# Mutating a nanobody against a Sphingomonas cupin domain-containing protein

The starting design is a 125-residue nanobody (VHH) modelled on a cupin domain-containing protein from Sphingomonas. All structures and binding outcomes here are computed, and none has experimental support.

Target sequence: MKKALLLGITTLLISSAAPAQMNADQLEWGPPPAGLPDGALFAVLAGNPEQPGPFVIRLRFPPGYKILPHRHSGDEQITVLSGEVSLGRGRSYSERKATKLTRGGFSPEPPNTDHYAFTKEGVEIQIAGQGPFTIAYVRARDDPRRKR

Starting nanobody: QVQLQESGGGTVQPGGSLKLSCSAAPERTTIINRMGWFRQAPGQEREFVAGILLLTGYTYYADSVKGRFTISRDNAMNAVYLQMNSVKAEDTAVYYCAARVKPSKDASWYDFDYWGQGTQVTVSS

A model of the two together, with the target as the first chain:
Amino acid sequence: MKKALLLGITTLLISSAAPAQMNADQLEWGPPPAGLPDGALFAVLAGNPEQPGPFVIRLRFPPGYKILPHRHSGDEQITVLSGEVSLGRGRSYSERKATKLTRGGFSPEPPNTDHYAFTKEGVEIQIAGQGPFTIAYVRARDDPRRKR
Amino acid sequence: QVQLQESGGGTVQPGGSLKLSCSAAPERTTIINRMGWFRQAPGQEREFVAGILLLTGYTYYADSVKGRFTISRDNAMNAVYLQMNSVKAEDTAVYYCAARVKPSKDASWYDFDYWGQGTQVTVSS
Repeated sequence: MKKALLLGITTLLISSAAPAQMNADQLEWGPPPAGLPDGALFAVLAGNPEQPGPFVIRLRFPPGYKILPHRHSGDEQITVLSGEVSLGRGRSYSERKATKLTRGGFSPEPPNTDHYAFTKEGVEIQIAGQGPFTIAYVRARDDPRRKR
Repeated sequence: QVQLQESGGGTVQPGGSLKLSCSAAPERTTIINRMGWFRQAPGQEREFVAGILLLTGYTYYADSVKGRFTISRDNAMNAVYLQMNSVKAEDTAVYYCAARVKPSKDASWYDFDYWGQGTQVTVSS
């Protein structure tokens, strides 16, 4: 006696709400992902930077903030919203070789491209990118996660 | 300004699963910006478990529950859920729902203003 095998295809329904529309005063600022030096603030606008897929985040860096040479696994497109940030490319930190960007300034950062950043007076930037958001430092000693 | 009601607590075997629910009843003009779950075992301080930013749906977790617990929301009903999988004896606690009504400008995502009464979760073989 043979029973018919009913092969059911269970479709995983990933229900995503329509992307939220928001003004800046609705953003929830909090601590940034591990791997950024202390003092930055972080807000998520769209997506999940800890997961694969597109995301949009904002970062605030206080005066004197710097991020030593590092790379991300995904694409990043950086827009300056206020203040200034100087961005450099390469494996060695050099403020002289960095390009200063002010309000409306833009920098594309392709995947796995070594770069660094600093601000003298503070900055707010928006980053559109591909998750997961990762940070790998060129020199292990520069990684804030490796400090005591 | 916000009333919170938990449900879904009970007894579960180690390795099992349980789903907690929390409904929120904000007063007319109150906007809830984030919700979360905390827990407290006897003789211990209340500790953070999971949170969700209601506007964006972004979720964050205590290290002890990452990969095992999932927080989710239903904005149409002002409700959040905690799916607890692969539970351990150390997960035994009273679980509290929490809500925050002010956007965080310079404060941690771990600060909350309103609390429910709690629901007991007991992990026992």

Numbering is sequential along each chain and follows no antibody scheme. In CDR1, R34 forms a salt bridge with target E28. In CDR2, L53 rests against target E28, L55 against A20 and M22, and T56 against L45, while Y58 lies over target V44, N48 and P49 and hydrogen-bonds to E50. In CDR3, S104 and W109 hydrogen-bond to the target loop at E28 and W29, and W109 also covers target W29, G30, P31 and F42.

Each variant is built on and compared with the baseline, the best design up to that point.

## T56V

Predicted binding strength for the T56V variant is higher than for the starting design. Valine keeps the contact with target L45 and adds M22. Exchanging a hydroxyl for a methyl group at nearly constant size probably suits these nonpolar neighbours. The variant becomes the baseline.

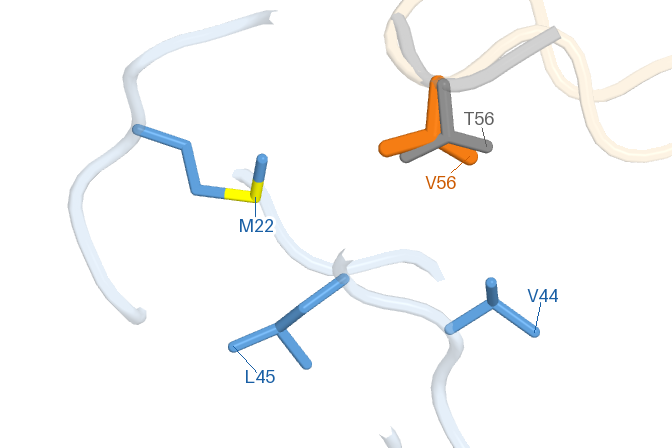
T56V beside target M22, V44 and L45, with the old side chain gray, the new one orange and target residues blue. These views use one predicted model apiece and draw its polar contacts as dashes; the text counts only contacts that most of the models share.

## V56R

V56R renders the binder far less potent in the prediction, and no reliable binding position emerges. A long, charged arginine is probably a poor substitute for valine between target M22 and L45. V56 stays.

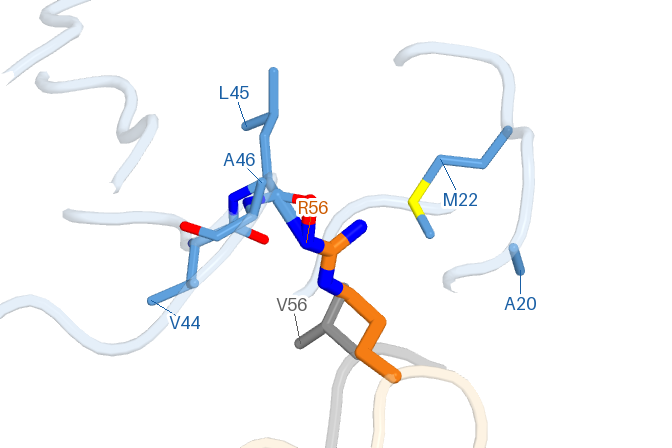
V56R with target A20, M22, V44, L45 and A46.

## L55F and Y58G

With L55F and Y58G, predicted binding goes down sharply, and the complex cannot be modelled with confidence. Phenylalanine adds bulk where leucine meets target A20 and M22. Glycine removes the side chain that covers target V44, N48 and P49 and bonds to E50. Either could be responsible, and neither is kept.

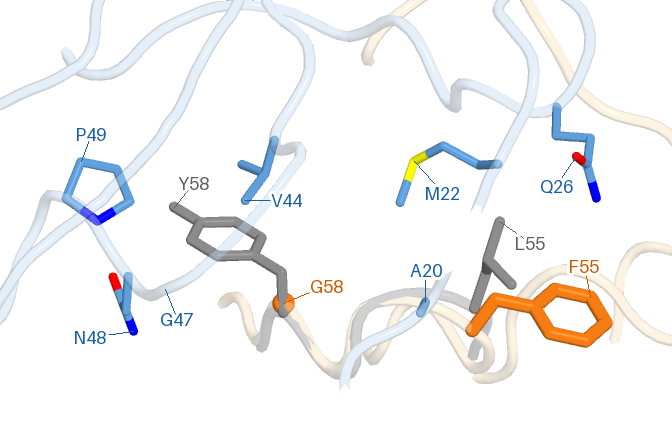
L55F and Y58G laid onto the earlier design's pose, near target A20, M22, Q26, V44, N48 and P49.

## V56T and S104N

For V56T with S104N, computed binding falls steeply and the nanobody's placement becomes uncertain. V56T merely restores the starting residue, which supports a defined complex, so suspicion falls on S104N. Serine sits close against the target loop at E28 and W29, where asparagine may be too large. Both mutations are dropped.

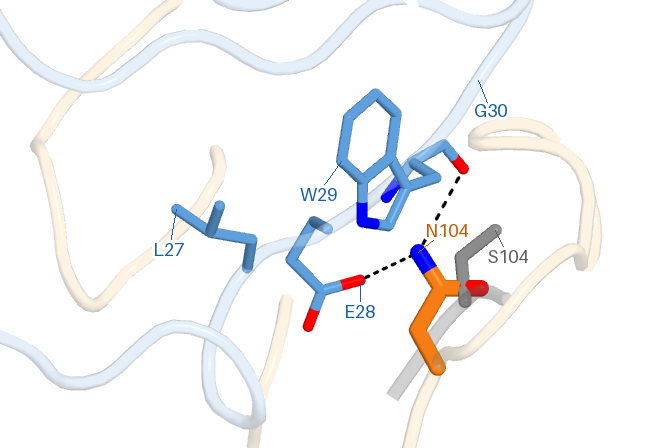
S104N with target L27, E28, W29 and G30.

## N33R, Y58S and D106G

Predicted binding strength for the N33R, Y58S and D106G variant is higher than for the baseline. N33 only grazes target E28, whereas R33 lies against it and forms a salt bridge. S58 retains target V44 but gives up N48, P49 and E50. G106, like the aspartate before it, only brushes the target around W29 and L41.

Elsewhere, binder N75 and W109 gain hydrogen bonds to the target backbone at A17 and P31, respectively. Binder L53 leaves target E28, and S104 loses hydrogen bonds made through its own backbone. The new charge pair is a plausible contributor, but no mutation is isolated. All three enter the baseline.

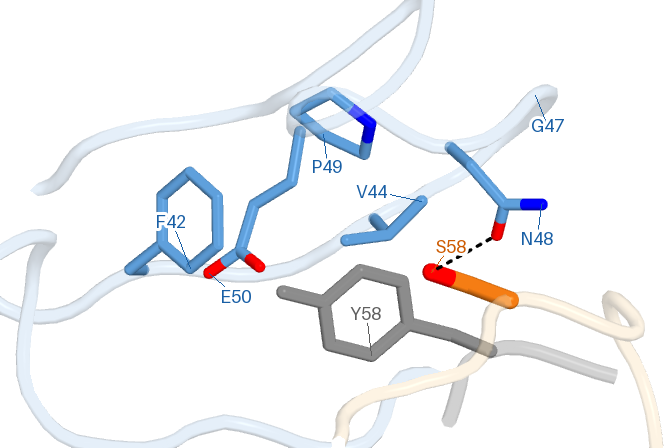
Y58S with target F42, V44, G47, N48, P49 and E50.

## L53R and L54W

L53R and L54W render the binder less potent in the model. Position 53 touches target V44 before and after, and position 54 has no consistent partner. Binder R33 loses its salt bridge to target E28 and N75 its bond to A17, although CDR3 gains contacts with target E28, W29 and F42. The larger side chains may disturb the fit indirectly. The baseline is unchanged.

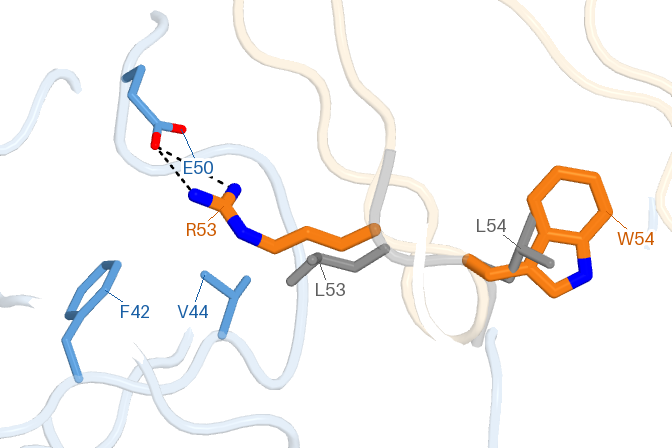
L53R and L54W with target F42, V44 and E50.

## S58W and V101T

With S58W and V101T, predicted binding goes up. Serine reaches only target V44, whereas tryptophan spans F42, V44 and N48 and hydrogen-bonds to N48. Binder L53 regains target E28 and W109 regains F42, while V56 loses a contact with V44 and N75 its bond to A17.

Position 101 has no lasting target contact as either residue. The broad indole ring is thus the likelier source of the gain, though it is not tested alone. Both mutations are carried forward.

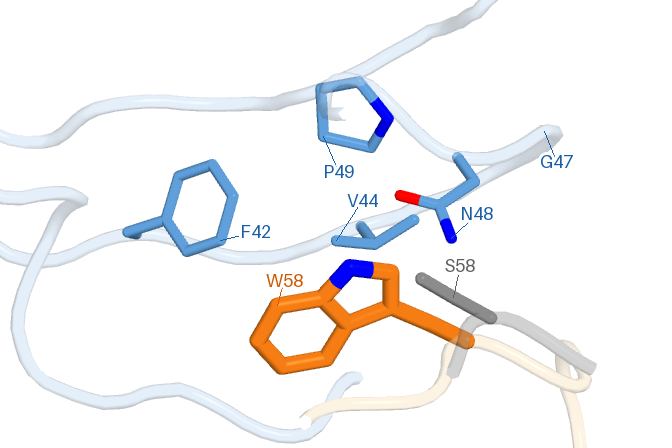
S58W with target F42, V44, G47, N48 and P49.

## V56Y and W109H

For V56Y with W109H, expected binding drops heavily, and no dependable complex is found. Tyrosine may crowd target M22 and L45. Histidine offers a smaller, more polar ring than W109, which covers target E28 through P31 as well as F42. The two effects cannot be separated, and neither mutation is retained.

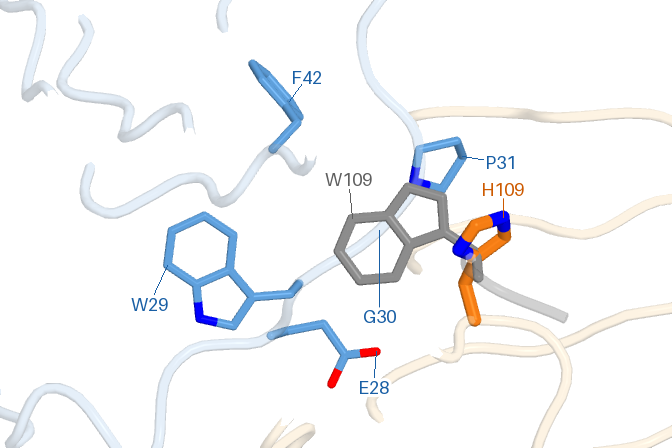
W109H with target E28, W29, G30, P31 and F42.

## L55Y

Predicted binding strength for the L55Y variant is lower than for the baseline. Tyrosine hydrogen-bonds to Q26, in a target helix, but loses leucine's contacts with target A20 and M22. The polar bond apparently does not repay the lost nonpolar packing. L55 stays.

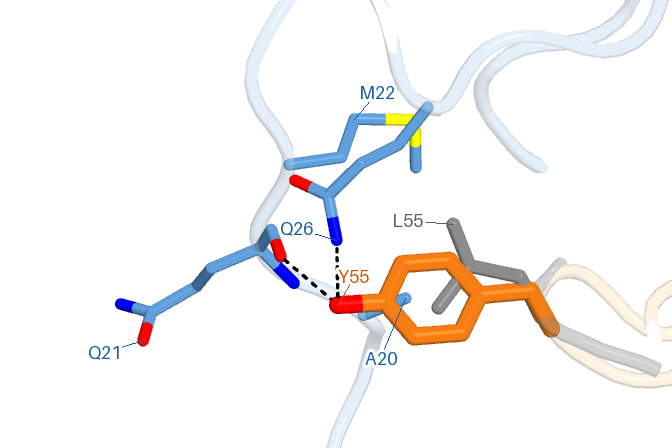
L55Y with target A20, Q21, M22 and Q26.

## L55Y and G106W

L55Y and G106W render the binder much less potent by prediction, with no well-defined binding mode. L55Y alone still gives a defined complex, which implicates G106W in the further loss. Glycine skims target W29, G30, P31 and L41, and tryptophan may not fit there or may distort CDR3. The variant is discarded.

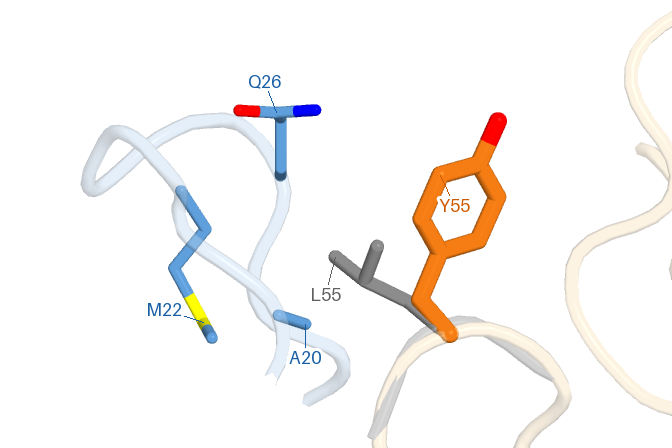
L55Y laid onto the earlier design's pose, with target A20, M22 and Q26.

## W58Y and G106D

With W58Y and G106D, both returns to starting residues, computed binding goes down. The nanobody shifts on the target. Y58 recovers target P49 and the hydrogen bond to E50, but lacks tryptophan's contact with F42 and its bond to N48. D106 only grazes target W29.

Binder W109 trades its backbone partner P31 for E28 and W29, and S104 no longer nestles against target W29. The result favors W58 and G106 as a pair without dividing the credit, and both remain.

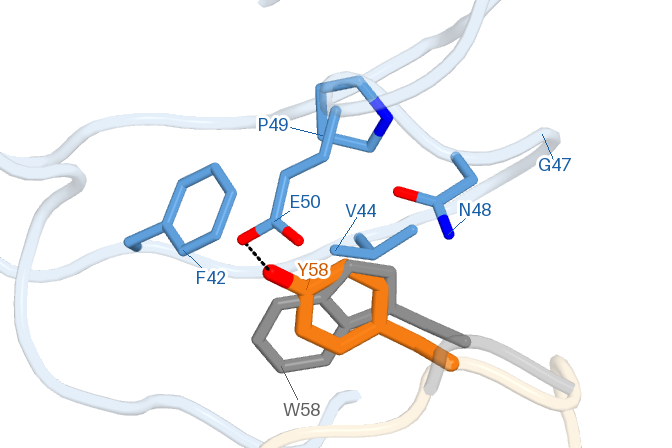
W58Y with target F42, V44, G47, N48, P49 and E50.

## S104D and W109L

For S104D with W109L, predicted binding falls far, and the model settles on no clear arrangement. Aspartate would put a negative charge beside target E28. Leucine lacks both tryptophan's broad surface and the ring NH available to bond with the target backbone at P31. Either loss could suffice, and neither mutation is kept.

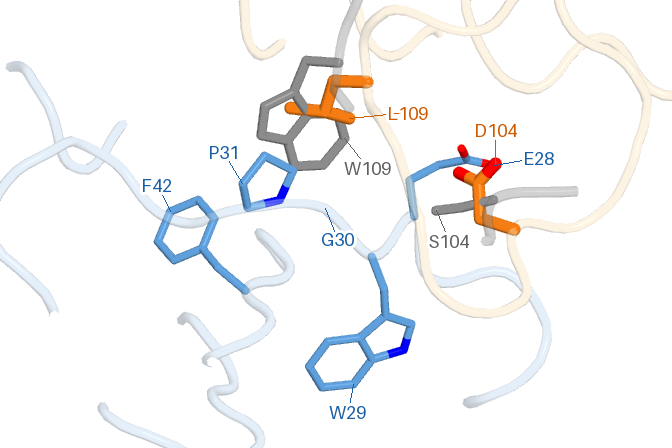
S104D and W109L with target E28, W29, G30, P31 and F42.

## S104Y

Predicted binding strength for the S104Y variant is far lower than for the baseline. Tyrosine still touches target W29, but loses serine's hydrogen bond to that residue's backbone and its contact with E28. Binder R33 also loses its salt bridge, and W109 leaves target F42. The ring probably pries apart a close fit, in line with the other enlargements at this position. S104 stays.

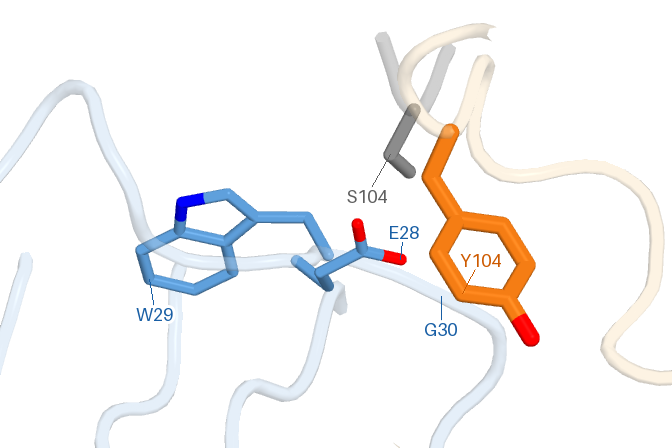
S104Y with target E28, W29 and G30.

## W58K

W58K renders the binder far less potent in the calculation. Lysine still touches target N48 and forms a salt bridge with E50, but abandons F42, V44 and the hydrogen bond to N48. Binder L53 also parts from target E28. A charge pair seems to be poor compensation for uncovering this hydrophobic strand surface. W58 stays.

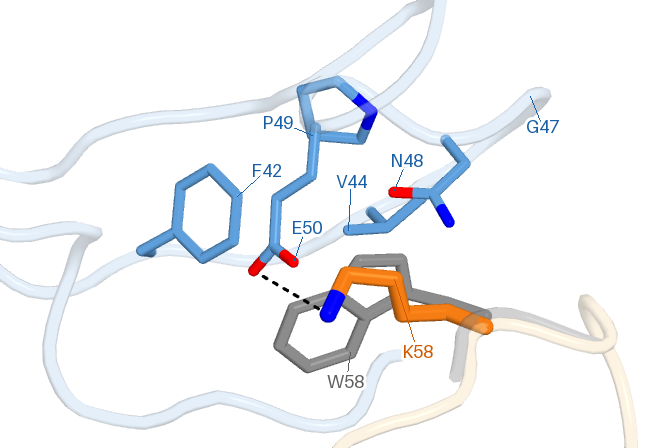
W58K with target F42, V44, G47, N48, P49 and E50.

## L53H

With L53H, predicted binding goes down steeply. Leucine rests against target E28, whereas histidine scarcely reaches it, and binder W109 loses target F42. Leucine may help seat its neighbours, but these modest changes do not fully explain so large a drop. L53 stays.

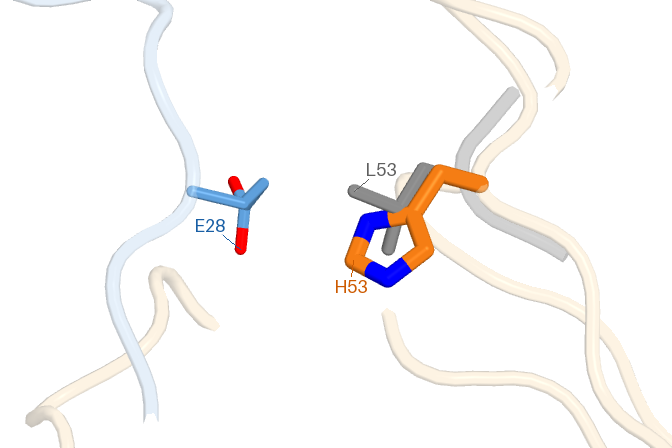
L53H with target E28.

## The resulting design

The best design overall is the S58W and V101T variant, which differs from the start by N33R, T56V, Y58W, V101T and D106G. It is predicted to bind far better than the starting nanobody, with moderate confidence in the modelled interface.

Final nanobody: QVQLQESGGGTVQPGGSLKLSCSAAPERTTIIRRMGWFRQAPGQEREFVAGILLLVGWTYYADSVKGRFTISRDNAMNAVYLQMNSVKAEDTAVYYCAARTKPSKGASWYDFDYWGQGTQVTVSS

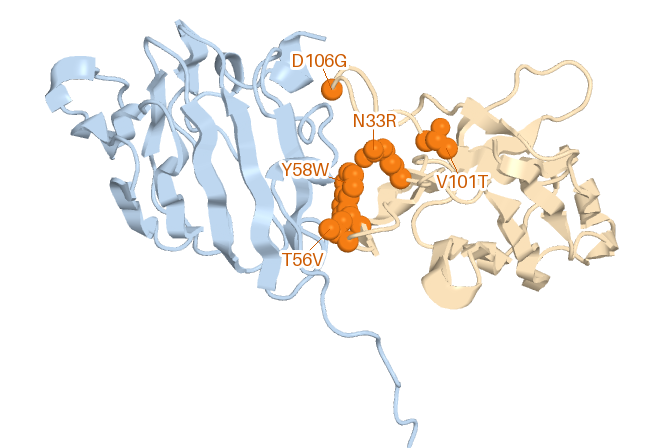
The whole final complex, with the target pale blue, the binder pale orange and side chains that differ from the start as orange spheres.

## What the target wants from a binder

On the target's nonpolar surface, the predictions favor matching CDR2 side chains: leucine at 55 against A20 and M22, compact valine at 56 against M22 and L45, and tryptophan at 58 across F42, V44 and N48.

Along the target loop from E28 to P31, they favor a small serine at binder position 104 and a broad tryptophan at 109, both hydrogen-bonding to the backbone. Target E28 is best met by arginine at 33 and leucine at 53. Glycine suits position 106, although R33, W58 and G106 are each introduced only alongside other mutations, and T101 has no evident role.

The predictions argue against larger side chains at binder positions 56 and 104, tryptophan at 106, and polar replacements at 53. Variants that shrink W109 also fare poorly, though each carries a second mutation. Above all, they disfavor giving up hydrophobic packing for a new polar contact, as with tyrosine at 55 or lysine at 58.